# Side-chain choices in a minibinder for brain fatty acid-binding protein

Target, brain fatty acid-binding protein: MVEAFCATWKLTNSQNFDEYMKALGVGFATRQVGNVTKPTVIISQEGDKVVIRTLSTFKNTEISFQLGEEFDETTADDRNCKSVVSLDGDKLVHIQKWDGKETNFVREIKDGKMVMTLTFGDVVAVRHYEKA

Starting binder: NNESEEEREERREEIREHFAEFEPVMKNVRHMLPRKFRMMLDVALNESLSDEERDEAARELLEEMVLHIDEVPEEVFRFIKHLAQ

Here is the predicted structure of the unmutated complex.
């Protein structure tokens, strides 16, 4: 099931990401950088863990976790989260909680492409990735 | 990295204290900055933006440097100290 997400992915399209970042409280300069950055996302399995590496000219991050188990995550925008990544059917669901707030990313494979839907409150962003 | 927390806090305070001189200093040391700070600095220096947007970007960069003080090269602080005299 998670194997479908295991690939090297390149961002090809982004919708409403500025509003998502703004809702999270990301500063103006960082949002300008984020709006033009096209990260490469590498998802792999390493032993019992899933590893997600996000590579860009701005910042590189890596998280390593077991599905369904809470882990500590420091995000690219410097939030210190308690996070869980799990499978819900064919969807890879990533929940981040910090300071009494919550955001989530839902990753799906549609026609060989990865679609990531980011939700914070009423704000929804969609980012599309293709295999590199 | 043997730097004490007291030394880190002193560097944070130097950045905060020299805000008014921040932009000229950062232009001189741009090549020494990690990529993330350089990209934010370039927003702060973008002449197509309003004065308010550039000021907001400069303040944001300053806050990011304070938050990530271990990623700020010592040479940057030496230059800030030089200009403060």
């Amino acid at each position: 099931m998670v194997e479908a997400f295991c690939a090297t992915w390149k961002l090809t399209n982004s919708q409403n990401f500025d509003e998502y970042m703004k809702a999270l409280g990301v500063g103006f300069a960082t949002r300008q950088v984020g709006n033009v950055t096209k990260p490469t996302v590498i998802i792999s399995q390493e032993g019992d863990k899933v590893v997600i590496r996000t590579l860009s000219t701005f910042k590189n991050t890596e998280i390593s976790f077991q599905l369904g188990e809470e882990f500590d995550e420091t995000t690219a925008d410097d939030r210190n989260c308690k996070s869980v990544v799990s499978l819900d059917g064919d969807k890879l669901v990533h929940i981040q909680k910090w300071d009494g707030k919550e955001t989530n990313f839902v990753r799906e494979i549609k026609d060989g492409k990865m679609v990531m839907t980011l939700t914070f409150g009423d704000v929804v962003a969609v980012r599309h990735y293709e295999k590199a | 990295n043997n730097e004490s927390e007291e030394e880190r806090e002193e560097r944070r305070e130097e950045i905060r204290e020299h805000f008014a001189e921040f932009e000229p200093v950062m232009k001189n040391v741009r090549h020494m900055l990690p990529r993330k700070f350089r990209m934010m600095l370039d927003v702060a220096l973008n002449e197509s933006l309003s004065d308010e947007e550039r000021d907001e970007a400069a303040r944001e960069l300053l806050e990011e440097m304070v938050l990530h003080i271990d990623e700020v090269p010592e040479e940057v602080f030496r230059f800030i100290k030089h200009l403060a005299q």

All structures and effects of sequence changes described here come from computational prediction, not measurement.

## Binder helices 2 and 3

Round 1. True or false: with Lys36 to Arg and Met40 to Leu, both in helix 2, the binder is predicted to bind less well than the starting design.

Result: True, predicted binding is weaker. Neither version is placed reliably on the target, so contacts cannot explain the difference. The starting design remains the parent, the best design so far and the basis of the next variant.

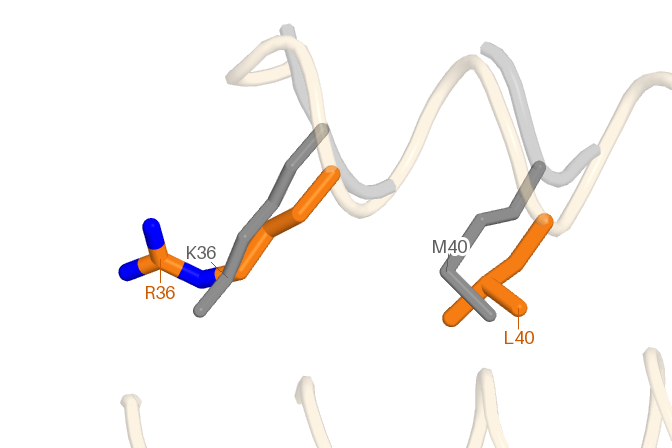
Lys36 to Arg and Met40 to Leu, with old side chains gray, new ones orange and target residues, in views that include them, blue. Throughout, dashed lines are the polar contacts of just the one model drawn; the discussion ignores those that don't recur across predictions.

Round 2. Is the variant with Glu60 to Tyr, in binder helix 3, a stronger binder?

Result: No, it is predicted to be weaker. An aromatic ring replaces a negative charge, but without a dependable model of either complex, the cause stays open.

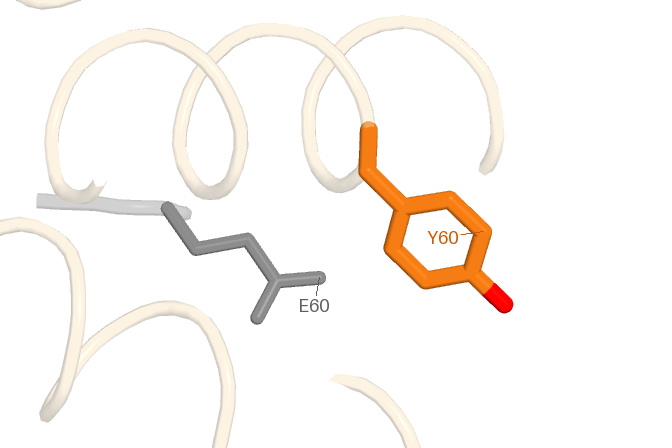
Glu60 to Tyr on the binder.

Round 3. Would you expect Arg35 to Leu in helix 2, with Glu60 to Arg in helix 3, to help the binder engage the target?

Result: No, the pair is expected to hinder engagement. Helix 2 loses a positive charge and helix 3 has a charge reversed, but the binder's placement is still too uncertain to interpret.

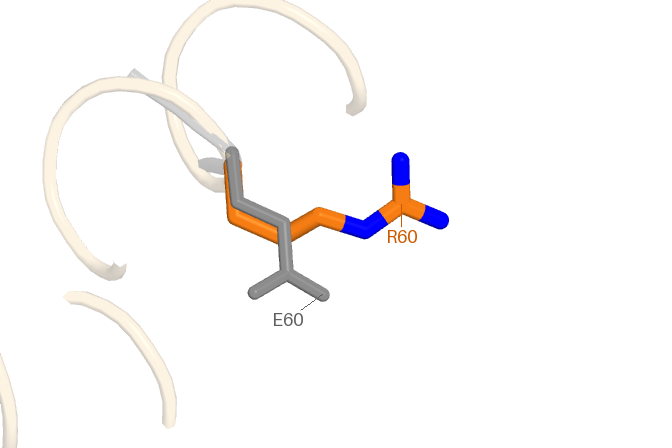
Glu60 to Arg on the binder.

Round 4. Do Lys36 to Arg in helix 2 and Glu64 to Lys in helix 3 reduce the binder's affinity?

Result: No, they raise predicted affinity greatly, and this variant becomes the parent. The binder now has a well-defined position. Its Arg36 rests against target Phe58 and Lys59, despite the latter's like charge, and both Arg36 and Lys64 form salt bridges with target Asp78.

Reversing the charge at position 64 plausibly turns repulsion from that aspartate into attraction. Arg36 also appeared in round 1 with a different partner, but neither substitution is tested alone, so the credit belongs to the pair.

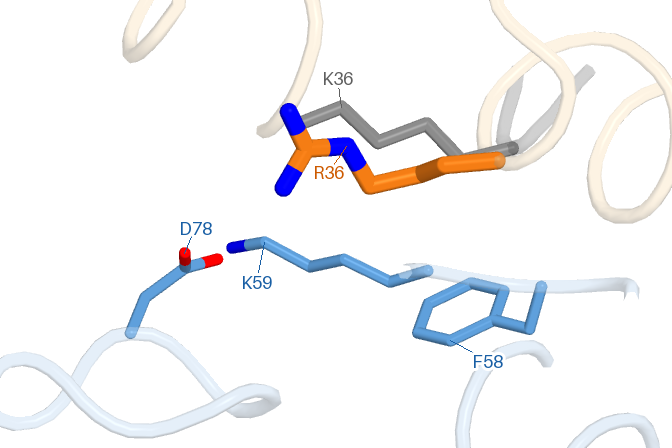
Lys36 to Arg, with target Phe58, Lys59 and Asp78.

## The helical face and its supporting core

Round 5. Is the variant with Arg35 to His in helix 2 and Ala57 to Thr in helix 3 predicted to be the better binder?

Result: No, it is predicted to be far worse. In the parent, binder Arg35 lies against target Thr57 and hydrogen-bonds to its backbone, whereas the shorter histidine only grazes that residue. Binder Ala57 brushes target Phe28 and Ala29, and its threonine replacement sits more firmly against Ala29. Lost reach at 35 or a branched side chain poorly suited to the helix at 57 could be responsible.

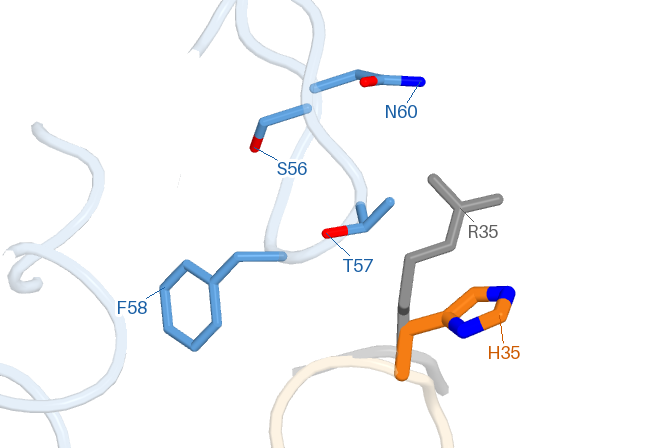
Arg35 to His, with target Ser56, Thr57, Phe58 and Asn60.

Round 6. On the present parent, are Arg35 to Leu and Glu60 to Arg bad news for binding?

Result: Yes, predicted binding suffers badly, and the binder loses its defined placement. Leucine cannot supply Arg35's hydrogen bond. Binder Glu60, meanwhile, nestles against target Gly27 and Ala29 in the parent, hydrogen-bonding to the backbone of Phe28, Ala29 and Thr30 and to the Thr30 side chain.

Those target residues begin a helix, where exposed backbone NH groups welcome a carboxylate. Arginine is probably a poor match there, although either substitution may contribute to the loss.

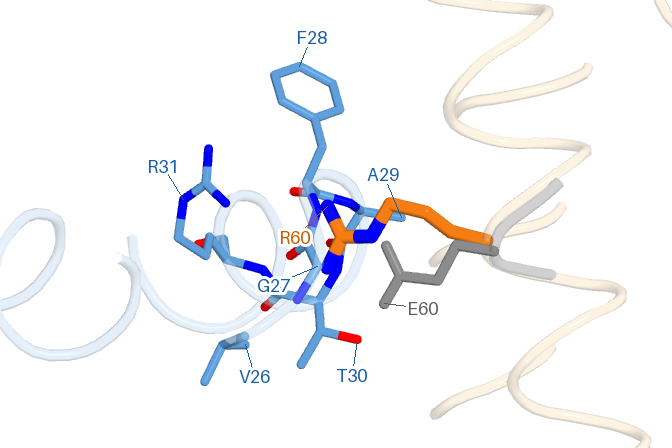
Glu60 to Arg, with target residues Val26 through Arg31.

Round 7. True or false: with Glu56 to Asp and Glu60 to Tyr in helix 3, the binder no longer binds as well as the parent.

Result: True, computed binding is much weaker, and no reliable complex emerges. The parent's Glu56 leans on target Phe28, which a shorter aspartate may struggle to reach. Tyrosine is also unlikely to reproduce Glu60's hydrogen bonds. The two effects cannot be separated here.

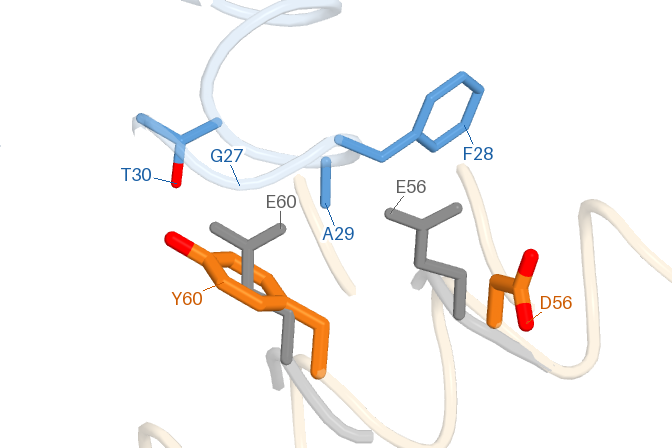
Glu60 to Tyr and Glu56 to Asp, with target Gly27, Phe28, Ala29 and Thr30.

Round 8. Does Phe77 to Ile, in helix 4, make a stronger binder?

Result: No, the modelled binder is far weaker, and its position becomes uncertain. Binder Phe77 has no consistent contact with the target, so the interface gives no direct explanation. Its ring may support the fold that presents the binding helices.

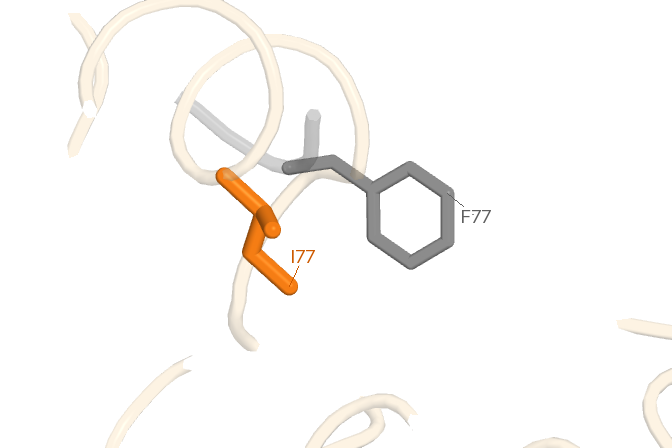
Phe77 to Ile on the binder.

Round 9. Would you expect Glu60 to Asn alone to help the binder engage?

Result: No, it is predicted to hinder engagement severely. Glu60's hydrogen bonds to target Phe28, Ala29 and Thr30 give way to a complex with no dependable arrangement. Asparagine is polar but shorter and uncharged, which suggests that this site needs glutamate's reach, its charge or both.

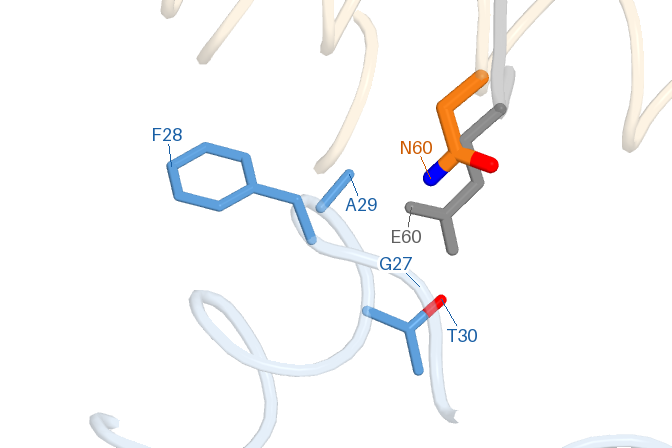
Glu60 to Asn, with target Gly27, Phe28, Ala29 and Thr30.

Round 10. Does Lys64 to Tyr, in helix 3, reduce the binder's affinity?

Result: Yes, predicted affinity falls sharply, and the binder no longer settles in a clear position. Neutral tyrosine cannot replace Lys64's salt bridge with target Asp78. This single substitution supports the inference that positive charge at 64 helps anchor the complex.

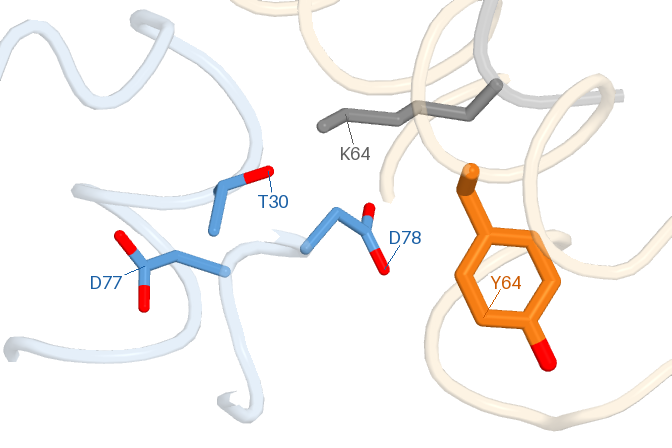
Lys64 to Tyr, with target Thr30, Asp77 and Asp78.

Round 11. Is the variant with Arg35 to Lys and Glu56 to Asp predicted to be the better binder?

Result: No, it is predicted to be worse. Binder Lys35 still lies against target Thr57 but lacks arginine's hydrogen bond to the backbone, while Asp56 loses the glutamate's contact with target Phe28. Both substitutions preserve charge, so side-chain length or shape appears to matter at one or both positions.

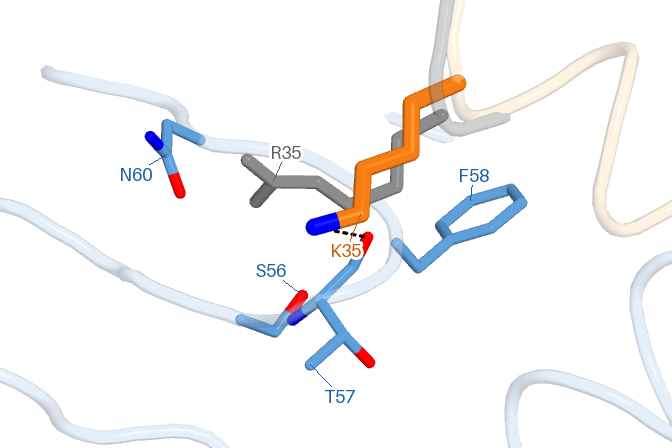
Arg35 to Lys, with target Ser56, Thr57, Phe58 and Asn60.

## Helix 3, the following loop and the neighboring helices

Round 12. Is Leu67 to Arg, near the end of binder helix 3, bad news for binding?

Result: Yes, modelled binding suffers. Leu67 sits against target Asp78, so arginine might seem to offer another salt bridge. Instead the binder shifts, and Arg67 finds no lasting partner on the target. A nearby opposite charge probably helps only when the geometry lets the two meet.

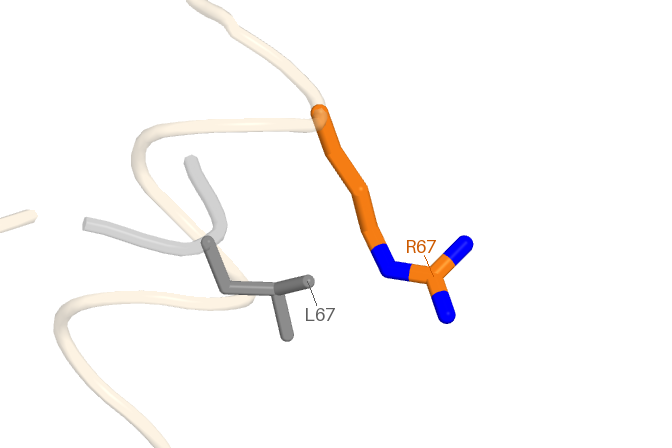
Leu67 to Arg on the binder.

Round 13. True or false: with Ile69 to Arg, in the loop after helix 3, the binder binds less well than the parent.

Result: False, it is predicted to bind far better, and Arg69 joins Arg36 and Lys64 in the new parent. Neither isoleucine nor arginine touches the target consistently here, so contacts do not explain the gain. Arginine may suit the loop better, or help by making this acidic binder less negative.

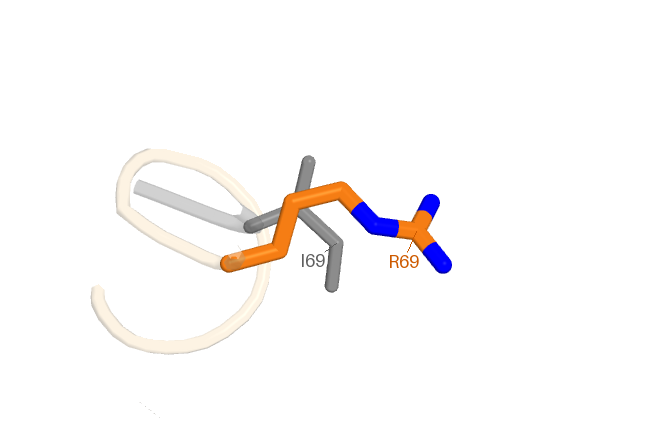
Ile69 to Arg on the binder.

Round 14. Is the variant with Ala84 to Leu, in helix 4, a stronger binder?

Result: No, it is predicted to be much weaker, and it docks differently. Neither side chain keeps contact with the target. The larger leucine might disturb helix packing in this particular parent, but that is only an inference.

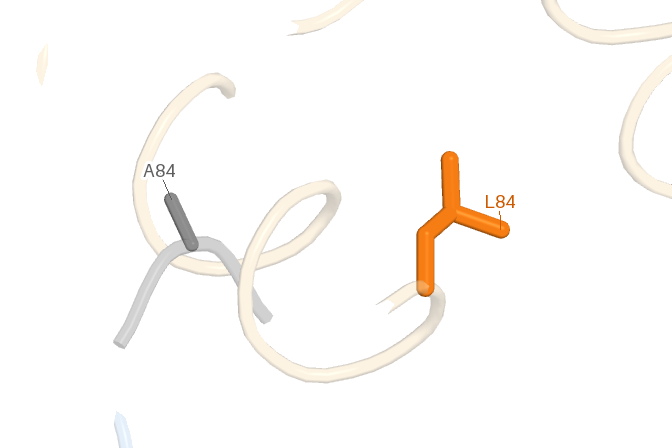
Ala84 to Leu on the binder.

Round 15. Would you expect Glu60 to Pro to help this binder engage the target?

Result: No, computed engagement is far poorer. The binder adopts another orientation, and Pro60 retains none of glutamate's contacts with target Gly27 through Thr30. Proline removes the carboxylate and may also distort helix 3, so both the local chemistry and its support could suffer.

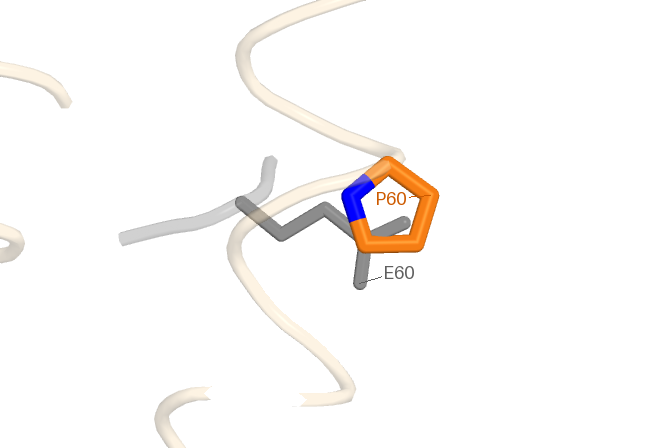
Glu60 to Pro on the binder.

Round 16. Do Glu53 to Lys and Glu56 to Trp, both in helix 3, reduce the binder's affinity?

Result: Yes, predicted affinity drops steeply. Both glutamates lie against target Phe28 in the parent. The variant sits differently, with neither replacement holding on to the target. Tryptophan might look like a natural partner for phenylalanine, but its bulk, the charge reversal at 53 or both may spoil the fit.

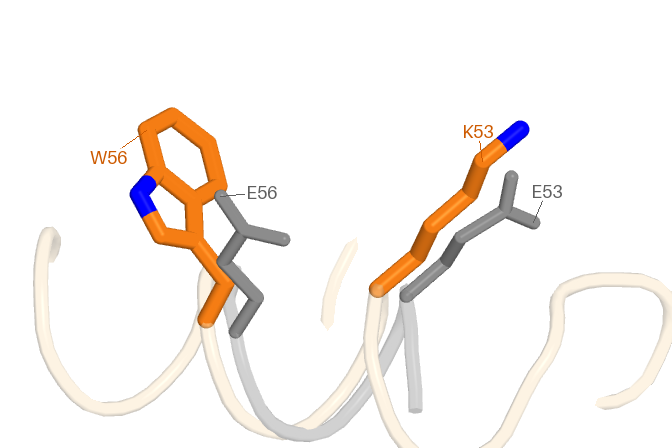
Glu53 to Lys and Glu56 to Trp on the binder.

Round 17. Is the variant with Met39 to Phe in helix 2 and His68 to Tyr in the loop after helix 3 predicted to be the better binder?

Result: No, it is predicted to be far worse and cannot be placed reliably. The parent's Met39 fits against target Val33, Thr57 and Phe58, while its His68 touches and hydrogen-bonds to target Asp78. A rigid ring may not fit where flexible methionine does, and tyrosine would put its hydrogen-bond donor farther out. Either could explain the loss.

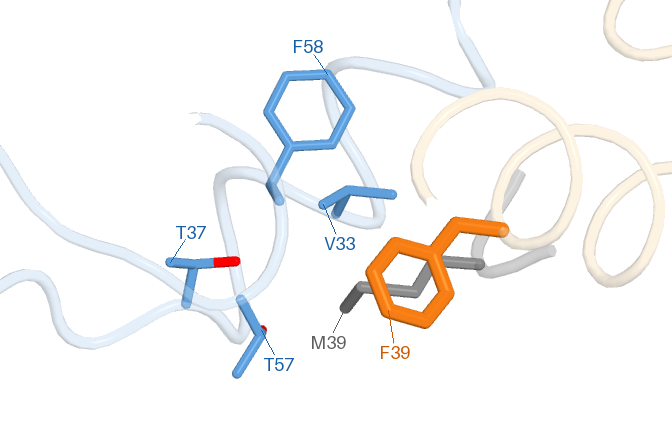
Met39 to Phe, with target Val33, Thr37, Thr57 and Phe58.

## The scaffold behind the interface

Round 18. Are Glu3 to Leu, near the binder's N terminus, and Phe19 to Leu, in helix 1, bad news for binding?

Result: No, predicted binding improves, and both substitutions pass into the new parent. Neither position has a persistent target contact before or after. An indirect effect through folding or overall charge is possible, and neither substitution can be credited alone.

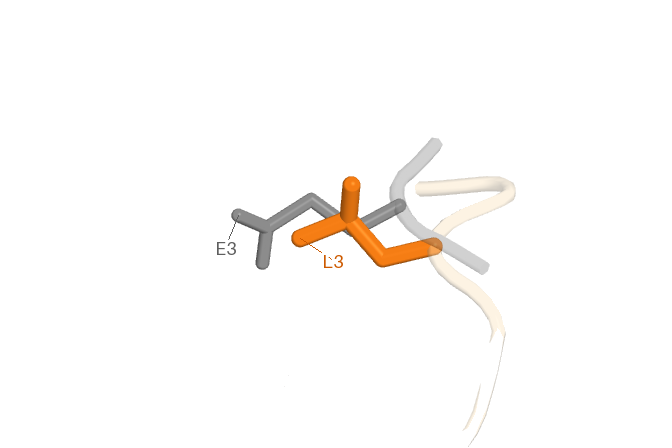
Glu3 to Leu on the binder.

Round 19. True or false: with Phe79 to Gln and Ala84 to Leu in helix 4, the binder no longer binds as well as the parent.

Result: False, predicted binding is about the same, and the parent is kept. Old and new side chains alike lack stable contact with the target. Leu84 was very costly in round 14, so its effect seems to depend on context. Gln79, or the inherited Leu3 and Leu19, may help accommodate it.

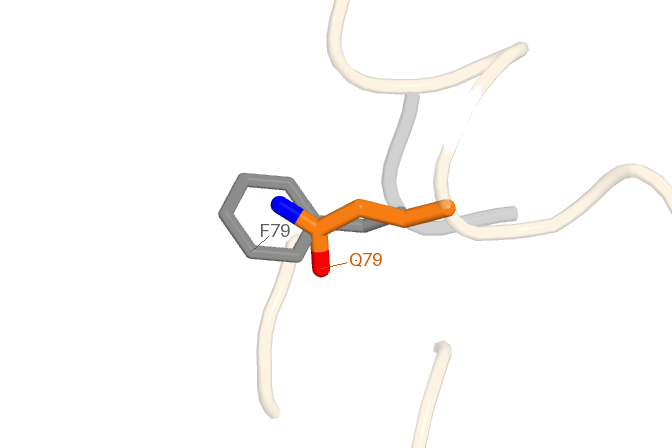
Phe79 to Gln on the binder.

## The whole interface

The best design overall comes from round 18 and is predicted to bind far better than the start, with a confidently modelled interface. It carries Glu3 to Leu, Phe19 to Leu, Lys36 to Arg, Glu64 to Lys and Ile69 to Arg.

Its sequence: NNLSEEEREERREEIREHLAEFEPVMKNVRHMLPRRFRMMLDVALNESLSDEERDEAARELLEKMVLHRDEVPEEVFRFIKHLAQ

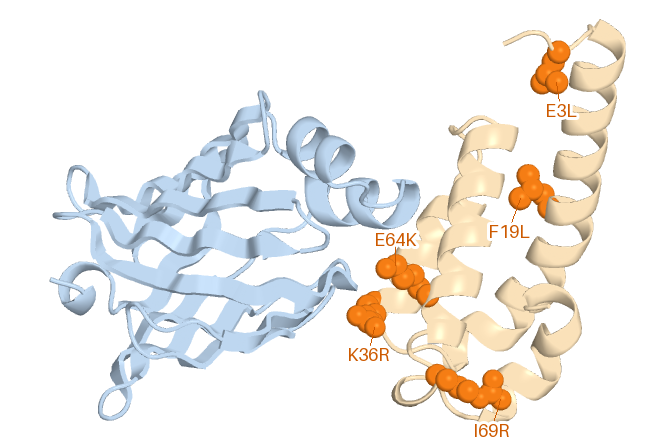
The final complex, with the target pale blue, the binder pale orange and side chains that differ from the start as orange spheres.

The predictions favor two oppositely charged anchors on binder helix 3. Glu60 accepts hydrogen bonds from the start of the target helix at Phe28, Ala29 and Thr30, and every variant replacing it fares worse. Lys64 pairs with target Asp78, supported by packing from binder Leu67 and a hydrogen bond from His68.

On helix 2, the favored design offers nonpolar side chains: Met39 against target Val33, Thr57 and Phe58, Met40 against target Ala29 and Phe58, and Val43 against target Phe28, Ala29 and Gln32. Long arginines border this patch, Arg35 on target Thr57 and Arg36 on target Phe58 and Lys59, although their earlier hydrogen bond and salt bridge are absent from the final model. Binder Leu49, Glu53 and Glu56 gather around target Phe28, and the small binder Ala57 meets target Ala29.

The predictions argue against replacing either anchor or putting arginine at 67. Less certainly, because the substitutions come in pairs, they disfavor shorter side chains at 35 and 56 and large aromatic rings at 39, 56 and 68. Away from the contact surface, they favor keeping phenylalanine at binder position 77 and placing arginine at 69.